Mutating an antibody Fv against a transglycosylase SLT domain-containing protein

The surface that the binder came to cover is made largely of loops, bordered by helices, and it mixes charged, polar and hydrophobic side chains. It belongs to a transglycosylase SLT domain-containing protein, of which the sequence used here may be a single domain. Every structure and outcome below came from prediction, and nothing was measured.

Target sequence: MGITPAYGYNPNIESYKLYAHMKLLNDKQYRCLVTLWNLESKWNPKADNPKSSAYGIPQLLNMSETNPYKQIDLGIKYITYHKIYKGDMCKALERHKKVGHY

Starting Fv: VH: QVQLVQSGAEVKKPGASVKVSCRASGYTFTDYDISWVRQAPGQGLEWMGWIIIKRRTTDYSQKLQGRVTMTTDTSTNTVYMELRTLQSDDTAVYYCARIKNGIDEDNYYSVLDVWGQGTTVTVSS VL: DVVMTQSPLSLPVTLGQPASISCRSSQSFDPEYDDPYLNWFQQGPGQSPRRLIYKASDRASGVPDRFSGSGSGTDFTLKISRVEAEDVGVYYCMQTLQKLRTFGGGTKVEIK

The predicted pose of the binder on its target:
């Protein structure tokens, strides 16, 4: 690790996923969220879309938050209060599979 | 009380630069970003760009790319907009307005909910 | 780029009568999933703009209920049910689609 870490490897990703799992406390919802944010950002808290204001793990618009755990909180909040998803991470994933975004 | 207070009017000659300040108060400075919008006399509103304060990054309109710079001073909760190589058609009122980062309580990307009072910049020879 | 087209450009109205302002977007929102990313701003003479409507239809704090917004897809409308003298000014729509922010050209409301 200290000599030549692999490009793009982030050893904290498992910690981010664990945090999300504890926030959801539901294995099906957790698995859907993990899949969704892997598609969006590969769980990279510094993922920066060059063509929009989408940023971070959840790829939310106008995201200026840099703390990965706060990004996760904001992403879960977005899905929770979304009028269609209503907290269903799997419904957000289904939208993404259909149209390429959630 | 949420407030954006801008610096005073400026008169400039073509080729000069202007730097307008926008001081925020009454809210947590890093919870919002700042956009700049200008309005030439008798004309509509033109989006210039914004600064993403926590990330210290900017996104400028393509028309102004290369001539505009936005910066912050977090110790004074202030954003600056500098426009270089001024021409007469840069004569306008310049407004700052805030953009909520992420989503608000209504699960919506709140934009331009609070505006500064405007700063008149006149460019004349 | 998303182009926002307002009509009319000038709208003379009689006090107490309704007024209607149209805003058309060159790109459509998905009305099933997306909140309408459409805002309305009011700018009185010599004043800063203020936000009037967000989410196409929700009034901002302190905005009288005579103002209402509607629409989806590409077509949006701001209505004033009974125009008052204080309503004079220029009204702007603005889109905040995920990739681009643009204003309409403005509609000037005047009392005739």
């Amino acid at each position: 690790m200290g000599i030549t870490p692999a490009y793009g490897y982030n050893p904290n990703i498992e910690s981010y996923k664990l945090y999300a799992h504890m926030k959801l406390l539901n294995d099906k919802q957790y698995r859907c969220l993990v899949t969704l944010w892997n598609l969006e950002s590969k769980w990279n808290p510094k993922a920066d879309n060059p063509k929009s204001s989408a940023y971070g793990i959840p790829q939310l618009l106008n995201m200026s938050e840099t703390n990965p755990y706060k990004q996760i909180d904001l992403g879960i909040k977005y899905i929770t209060y979304h009028k269609i998803y209503k907290g269903d991470m799997c419904k957000a994933l289904e939208r993404h599979k259909k149209v390429g975004h959630y | 009380q949420v407030q954006l207070v801008q610096s005073g009017a400026e008169v400039k000659k073509p080729g000069a630069s202007v730097k307008v300040s926008c001081r925020a108060s009454g809210y947590t400075f890093t919870d919002y970003d700042i956009s700049w919008v200008r309005q030439a006399p008798g004309q509509g509103l033109e989006w210039m760009g914004w600064i993403i304060i926590k990330r210290r990054t900017t996104d400028y309109s393509q028309k102004l790319q290369g001539r505009v710079t936005m910066t912050t001073d977090t110790s004074t909760n202030t954003v600056y907009m500098e426009l270089r190589t001024l021409q007469s058609d840069d004569t306008a009122v310049y407004y700052c307005a805030r953009i909520k980062n992420g989503i608000d309580e209504d699960n919506y990307y709140s934009v331009l909910d609070v505006w500064g009072q405007g700063t008149t910049v006149t460019v004349s020879s | 780029d998303v182009v926002m087209t307002q009509s009319p450009l000038s709208l003379p109205v009689t006090l107490g009568q309704p007024a209607s302002i149209s805003c058309r977007s060159s790109q459509s929102f998905d009305p099933e999933y997306d909140d309408p990313y459409l805002n309305w701003f009011q700018q009185g003479p010599g004043q800063s703009p203020r936000r009037l409507i967000y989410k196409a239809s929700d009034r901002a704090s302190g905005v009288p209920d005579r103002f209402s917004g509607s629409g989806s897809g590409t077509d949006f409308t701001l209505k004033i049910s009974r125009v008052e003298a204080e309503d004079v000014g220029v009204y702007y729509c603005m889109q905040t689609l995920q990739k681009l922010r643009t204003f309409g050209g403005g509609t000037k409301v005047e009392i005739k």

The prefixes H: and L: mark the binder's heavy and light chains, and unprefixed residues belong to the target. Numbering is sequential along each chain and follows no antibody scheme. Each variant was made from the best design so far and compared with it. At first this was the starting Fv, which could not be placed reliably on the target.

1. H:R55L/H:I99V/L:P31S removed a charge from CDR-H2, shortened a CDR-H3 side chain and replaced a proline in CDR-L1. None of the old residues had known contacts. With these mutations, the complex was predicted to form less readily. The placement stayed uncertain, so no contact could explain the decline.

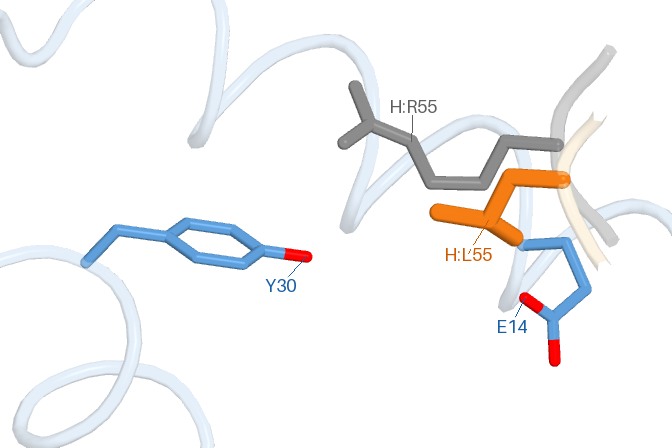
H:R55L with target E14 and Y30, the old binder laid onto the new pose; old side chains are gray, new ones orange and target residues blue. These views use one predicted model apiece and draw its polar contacts as dashes; the discussion ignores those that don't recur across predictions.

2. H:D33G/H:I99L/H:Y109R removed an acid from CDR-H1 and, in CDR-H3, reshaped a hydrophobic side chain and exchanged a ring for a positive charge. The original partners were again unknown. This variant underperformed the starting design in the predictions. It found no definite position, and the mutations could not be judged separately.

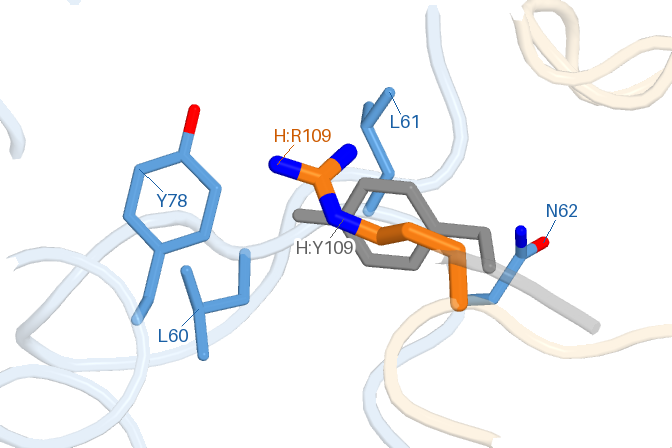
H:Y109R with target L60, L61, N62 and Y78.

3. L:R101T replaced a long, basic CDR-L3 residue, which had no established partner, with a short polar one. The modelled interaction was undermined. No dependable structure emerged to show whether length or charge had mattered.

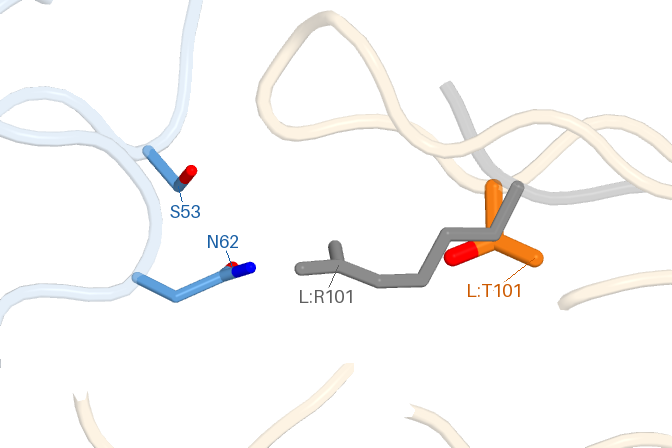
L:R101T with target S53 and N62.

4. H:T30R/H:R55Y/L:D35E added a charge to CDR-H1, put a ring in place of a CDR-H2 arginine and lengthened a CDR-L1 acid, all at positions without assigned contacts. The complex was expected to form less readily. Its arrangement remained unresolved, as did the cause.

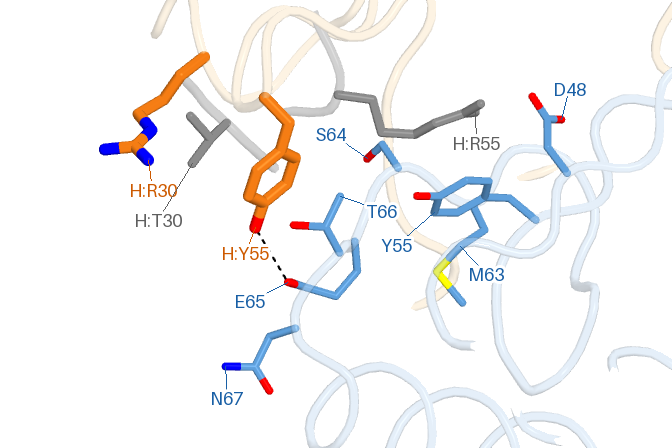
H:R55Y and H:T30R with target D48, Y55 and M63 through N67.

5. H:K54E/L:Y33F reversed a charge in CDR-H2 and removed a hydroxyl from CDR-L1. What the lysine and tyrosine touched was still unknown. On computed assessment, the variant fell behind the starting design. It too lacked a trustworthy placement from which to read a reason.

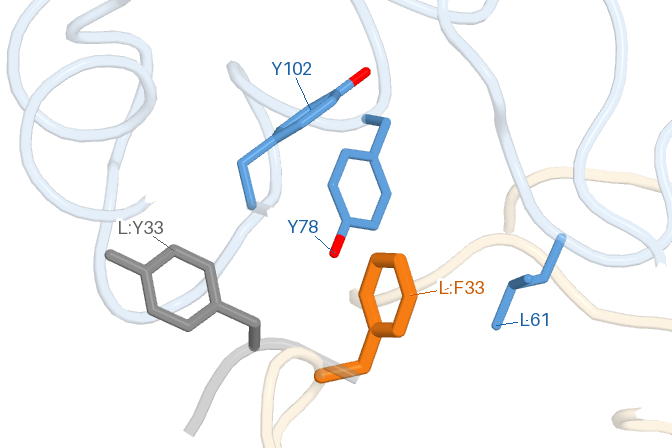
L:Y33F with target L61, Y78 and Y102, the old binder laid onto the new pose.

6. H:G102S/L:D35W gave a CDR-H3 glycine a small side chain and replaced a CDR-L1 acid with a bulky ring. Neither position had a defined partner. The predicted interaction was essentially undisturbed. The binder still did not settle on the target, and the starting design was retained.

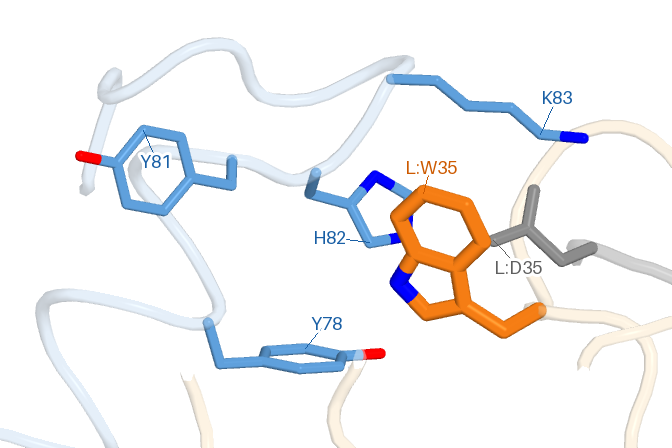
L:D35W with target Y78, Y81, H82 and K83.

7. H:I99T/L:R101K made a CDR-H3 position smaller and more polar, and exchanged one basic residue for another in CDR-L3. The old residues had no identifiable contacts. The complex was predicted to form more readily, and both mutations were carried forward. The binder now took a definite position, with L:K101 hydrogen bonded to target N62 and H:T99 making no lasting contact. Lysine's compact amino group may have suited that asparagine better than arginine's broad tip, although an indirect contribution from H:T99 could not be excluded.

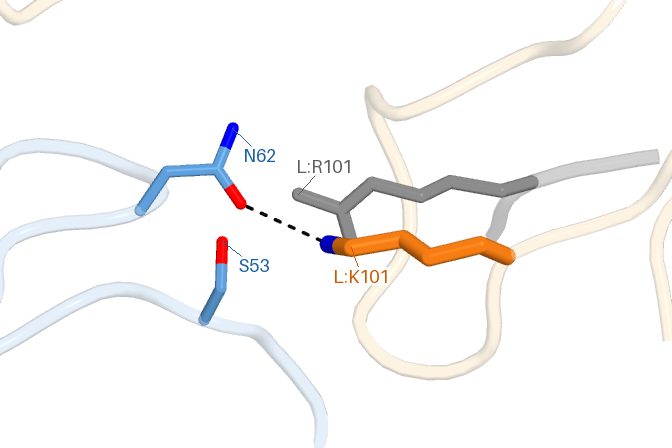
L:R101K with target S53 and N62.

8. H:K54R/L:T96Q altered a CDR-H2 lysine that formed a salt bridge with target E65 and a CDR-L3 threonine whose backbone hydrogen bonded to N62. The modelled variant underperformed the best design so far. H:R54 kept the salt bridge, but L:Q96 only grazed N62, and L:K99 lost its hydrogen bond to the backbone of P50. The longer glutamine may have displaced CDR-L3, though the mutations were not separated.

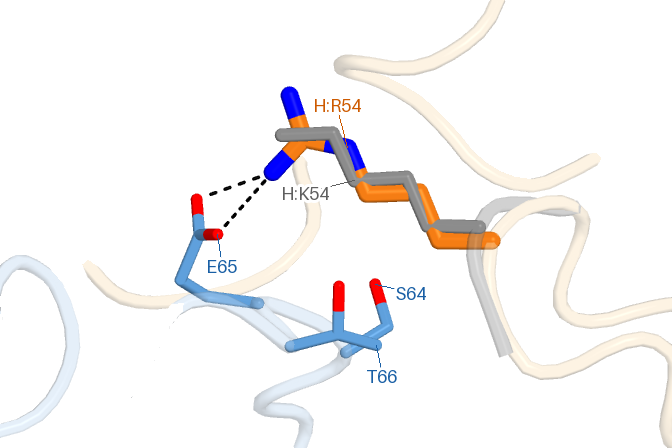
H:K54R with target S64, E65 and T66.

9. H:N101T/H:I103K changed CDR-H3, where the asparagine rested against target S64 and the isoleucine had no consistent partner. These mutations weakened the predicted interaction. H:T101 packed against N62 and hydrogen bonded to its backbone and to S64, while H:K103 brushed L74 and K77. The added bonds thus brought no net benefit, perhaps because a lysine was ill suited to a place beside a leucine and another positive charge.

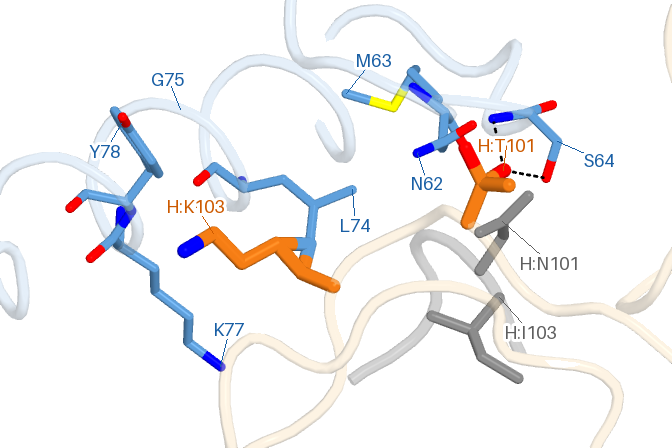
H:N101T and H:I103K with target N62, M63, S64, L74, G75, K77 and Y78.

10. L:K99M/L:K101G replaced both CDR-L3 lysines. L:K99 had hydrogen bonded to the backbone of target P50 and lain against S52, while L:K101 had bonded to N62. The complex was expected to form far less readily. The binder lost its defined position. Neither new residue has a side chain that donates hydrogen bonds, a plausible cause, but the share of each was unknown.

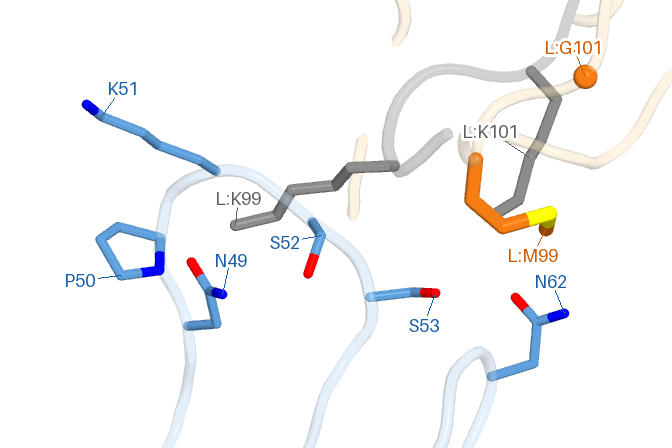
L:K99M and L:K101G with target N49 through S53 and N62.

11. H:K54I/L:Y37M replaced the lysine paired with target E65 and a CDR-L1 tyrosine packed against L61. In the predictions, the variant trailed the best design so far. L:M37 still met L61, and L:K99 gained a hydrogen bond to the backbone of N49. H:I54 lay against S64, which H:I52 no longer touched. Loss of the salt bridge was a likely cost, although methionine may also have been a poorer substitute for the ring.

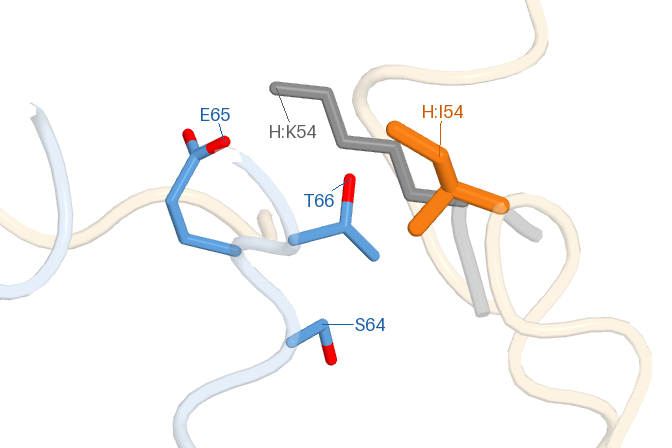
H:K54I with target S64, E65 and T66.

12. H:T58A/H:E105D/L:P36Q shortened side chains in CDR-H2 and CDR-H3 and replaced a CDR-L1 proline. None of these had been in regular contact with the target. The computed interaction was reinforced, and all three mutations were kept. L:Q36 hydrogen bonded to target Y78, while L:Y33 gave up a backbone hydrogen bond to H82. H:A58 and H:D105 stayed out of steady contact. Pairing an amide with the tyrosine was the most visible explanation, but no variant tested it alone.

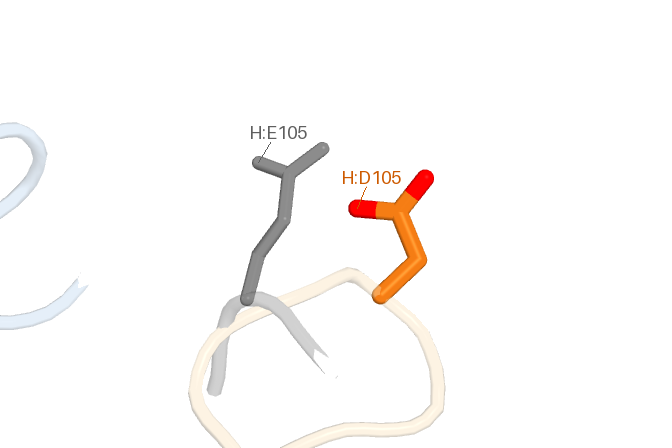
H:E105D, the old binder laid onto the new pose, with no target residue near enough to draw.

13. H:I103V/L:Y33D trimmed an isoleucine that now packed against target K77 and Y78, and replaced a tyrosine nestled among H82, I84, Y85 and R95. The complex was predicted to form less readily. L:D33 and its neighbor L:E32 each gained a salt bridge to R95, while H:V103 only skimmed L74. Exposed charge pairs, which compete with water, probably could not repay the packing lost at these positions.

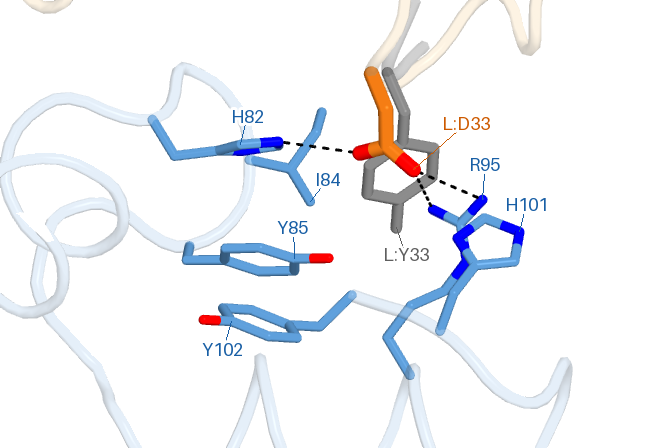
L:Y33D with target H82, I84, Y85, R95, H101 and Y102.

14. H:T57S removed a methyl group from a CDR-H2 residue with no persistent target contact. The modelled variant performed much like the best design so far and was not adopted. Serine also made no lasting contact, and although H:K54 ceased to pack against E65, the position appeared to tolerate the change.

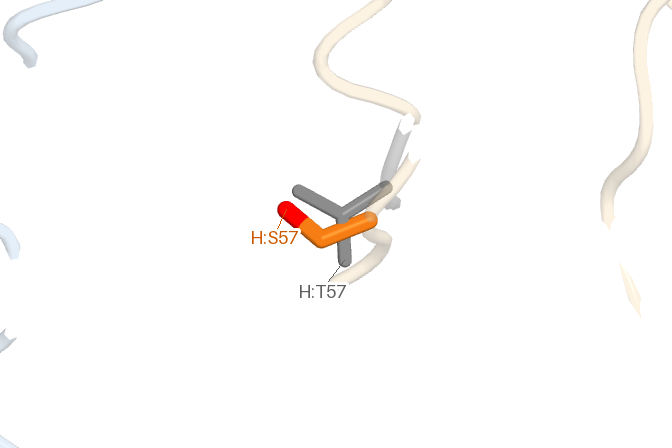
H:T57S, with no target residue within drawing range.

15. L:K101A cut back the lysine that hydrogen bonded to target N62. This mutation severely undermined the predicted interaction. The binder could no longer be placed reliably. Because nothing else had changed, the result singled out L:K101 as essential to this design, probably because its amino group could reach and bond to N62.

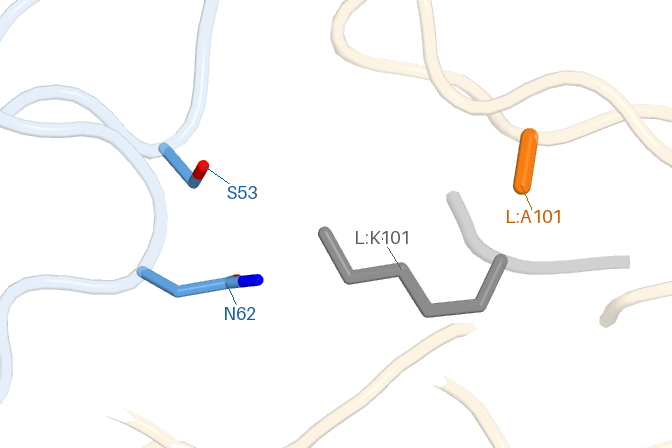
L:K101A with target S53 and N62.

16. H:R55E reversed the charge of a CDR-H2 arginine that formed a salt bridge with target D48 and lay against Y55 and S64. The complex was expected to form far less readily. No stable placement remained. Glutamate would have faced a like charge at D48 and offered less surface for packing. Leucine and tyrosine here had also accompanied declines, though alongside other mutations.

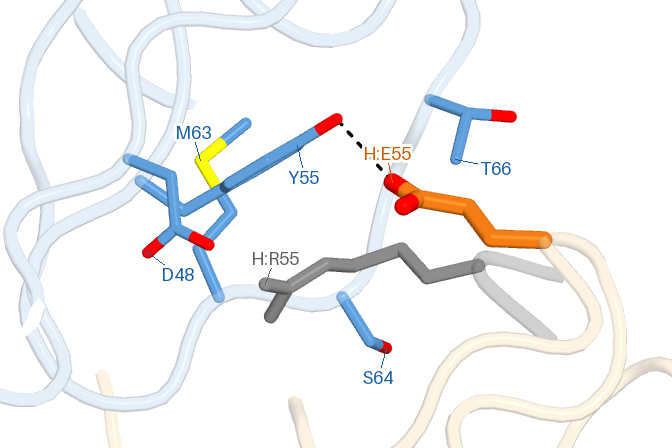
H:R55E with target D48, Y55, M63, S64 and T66.

17. H:K54R/L:K101M changed the lysine that packed and paired with target E65, close to the like charge of K70, and the lysine bonded to N62. The variant fell far below the best design so far in the predictions. Its position on the target became uncertain. Since H:R54 had preserved the salt bridge in variant 8, suspicion fell mainly on L:M101, which offered length without a hydrogen-bond donor.

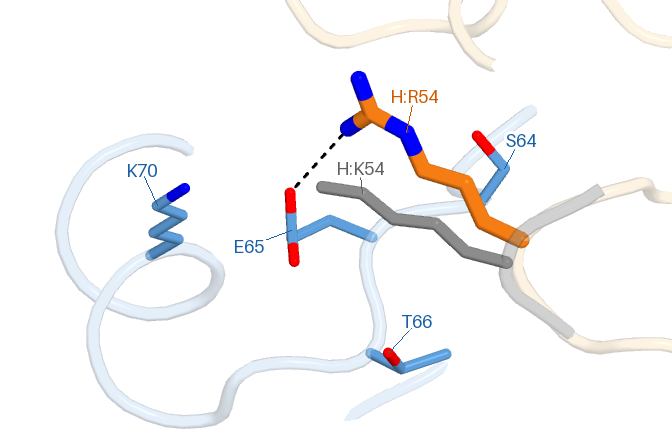
H:K54R with target S64, E65, T66 and K70.

18. H:K100G removed the side chain of a CDR-H3 lysine that had no steady partner on the target. The modelled interaction was greatly reinforced, and the mutation was kept. Glycine itself only just reached N62, but the adjacent H:N101 gained backbone-to-backbone hydrogen bonds with S64 and E65. H:I103 left Y78 and packed against K70, H:K54 was no longer close to the like charge of K70, and H:I52 lost contact with S64. Glycine's small size and flexibility probably let the loop settle against the target's main chain.

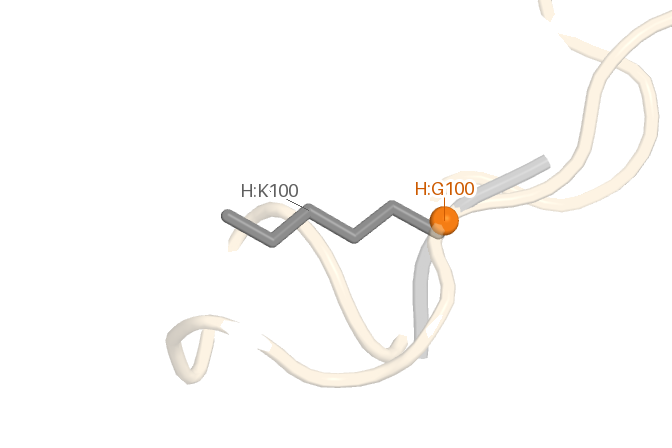
H:K100G, with no target residue close enough to include.

Variant 18 was the best design overall, with a confidently modelled interface and a predicted interaction far better than that of the starting Fv. It carried H:T58A/H:I99T/H:K100G/H:E105D/L:P36Q/L:R101K.

Final Fv: VH: QVQLVQSGAEVKKPGASVKVSCRASGYTFTDYDISWVRQAPGQGLEWMGWIIIKRRTADYSQKLQGRVTMTTDTSTNTVYMELRTLQSDDTAVYYCARTGNGIDDDNYYSVLDVWGQGTTVTVSS VL: DVVMTQSPLSLPVTLGQPASISCRSSQSFDPEYDDQYLNWFQQGPGQSPRRLIYKASDRASGVPDRFSGSGSGTDFTLKISRVEAEDVGVYYCMQTLQKLKTFGGGTKVEIK

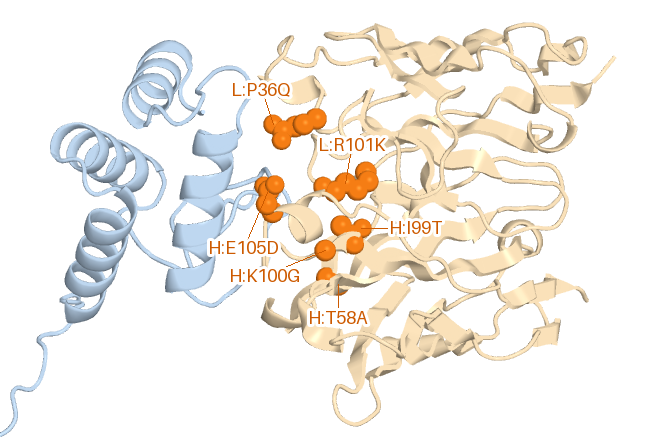
The whole final complex, with the target in pale blue, the binder in pale orange and side chains that differ from the start as orange spheres.

The predictions favored a binder that gripped the target loop from L61 to E65. At N62, they called for lysine at L:101, supported by the backbone of L:T96 and packing from H:W50. They favored glycine at H:100, apparently so that the backbone of H:N101 could pair with S64 and E65. In the final model H:D33 also hydrogen bonded to S64, L:Y37 covered L61, and H:Y108 bonded to the backbone of L61 while packing against M63 and L74, although these residues were never varied alone.

Around this center, the preferred designs met the target's acids with basic side chains, most clearly H:R55 at D48 and, less certainly, H:K54 at E65. They also kept a hydrogen-bond donor, L:K99, at the backbone of P50, an amide, L:Q36, at Y78, and a hydrophobic residue, H:I103, against K70. The ring of L:Y33 lay among H82, I84, Y85 and R95, with L:D30 supplying a salt bridge to R95.

The predictions argued most strongly against short or nonpolar residues at L:101 and an acid at H:55. They also favored glycine clearly over lysine at H:100 and, more tentatively, warned against giving up close packing for extra salt bridges.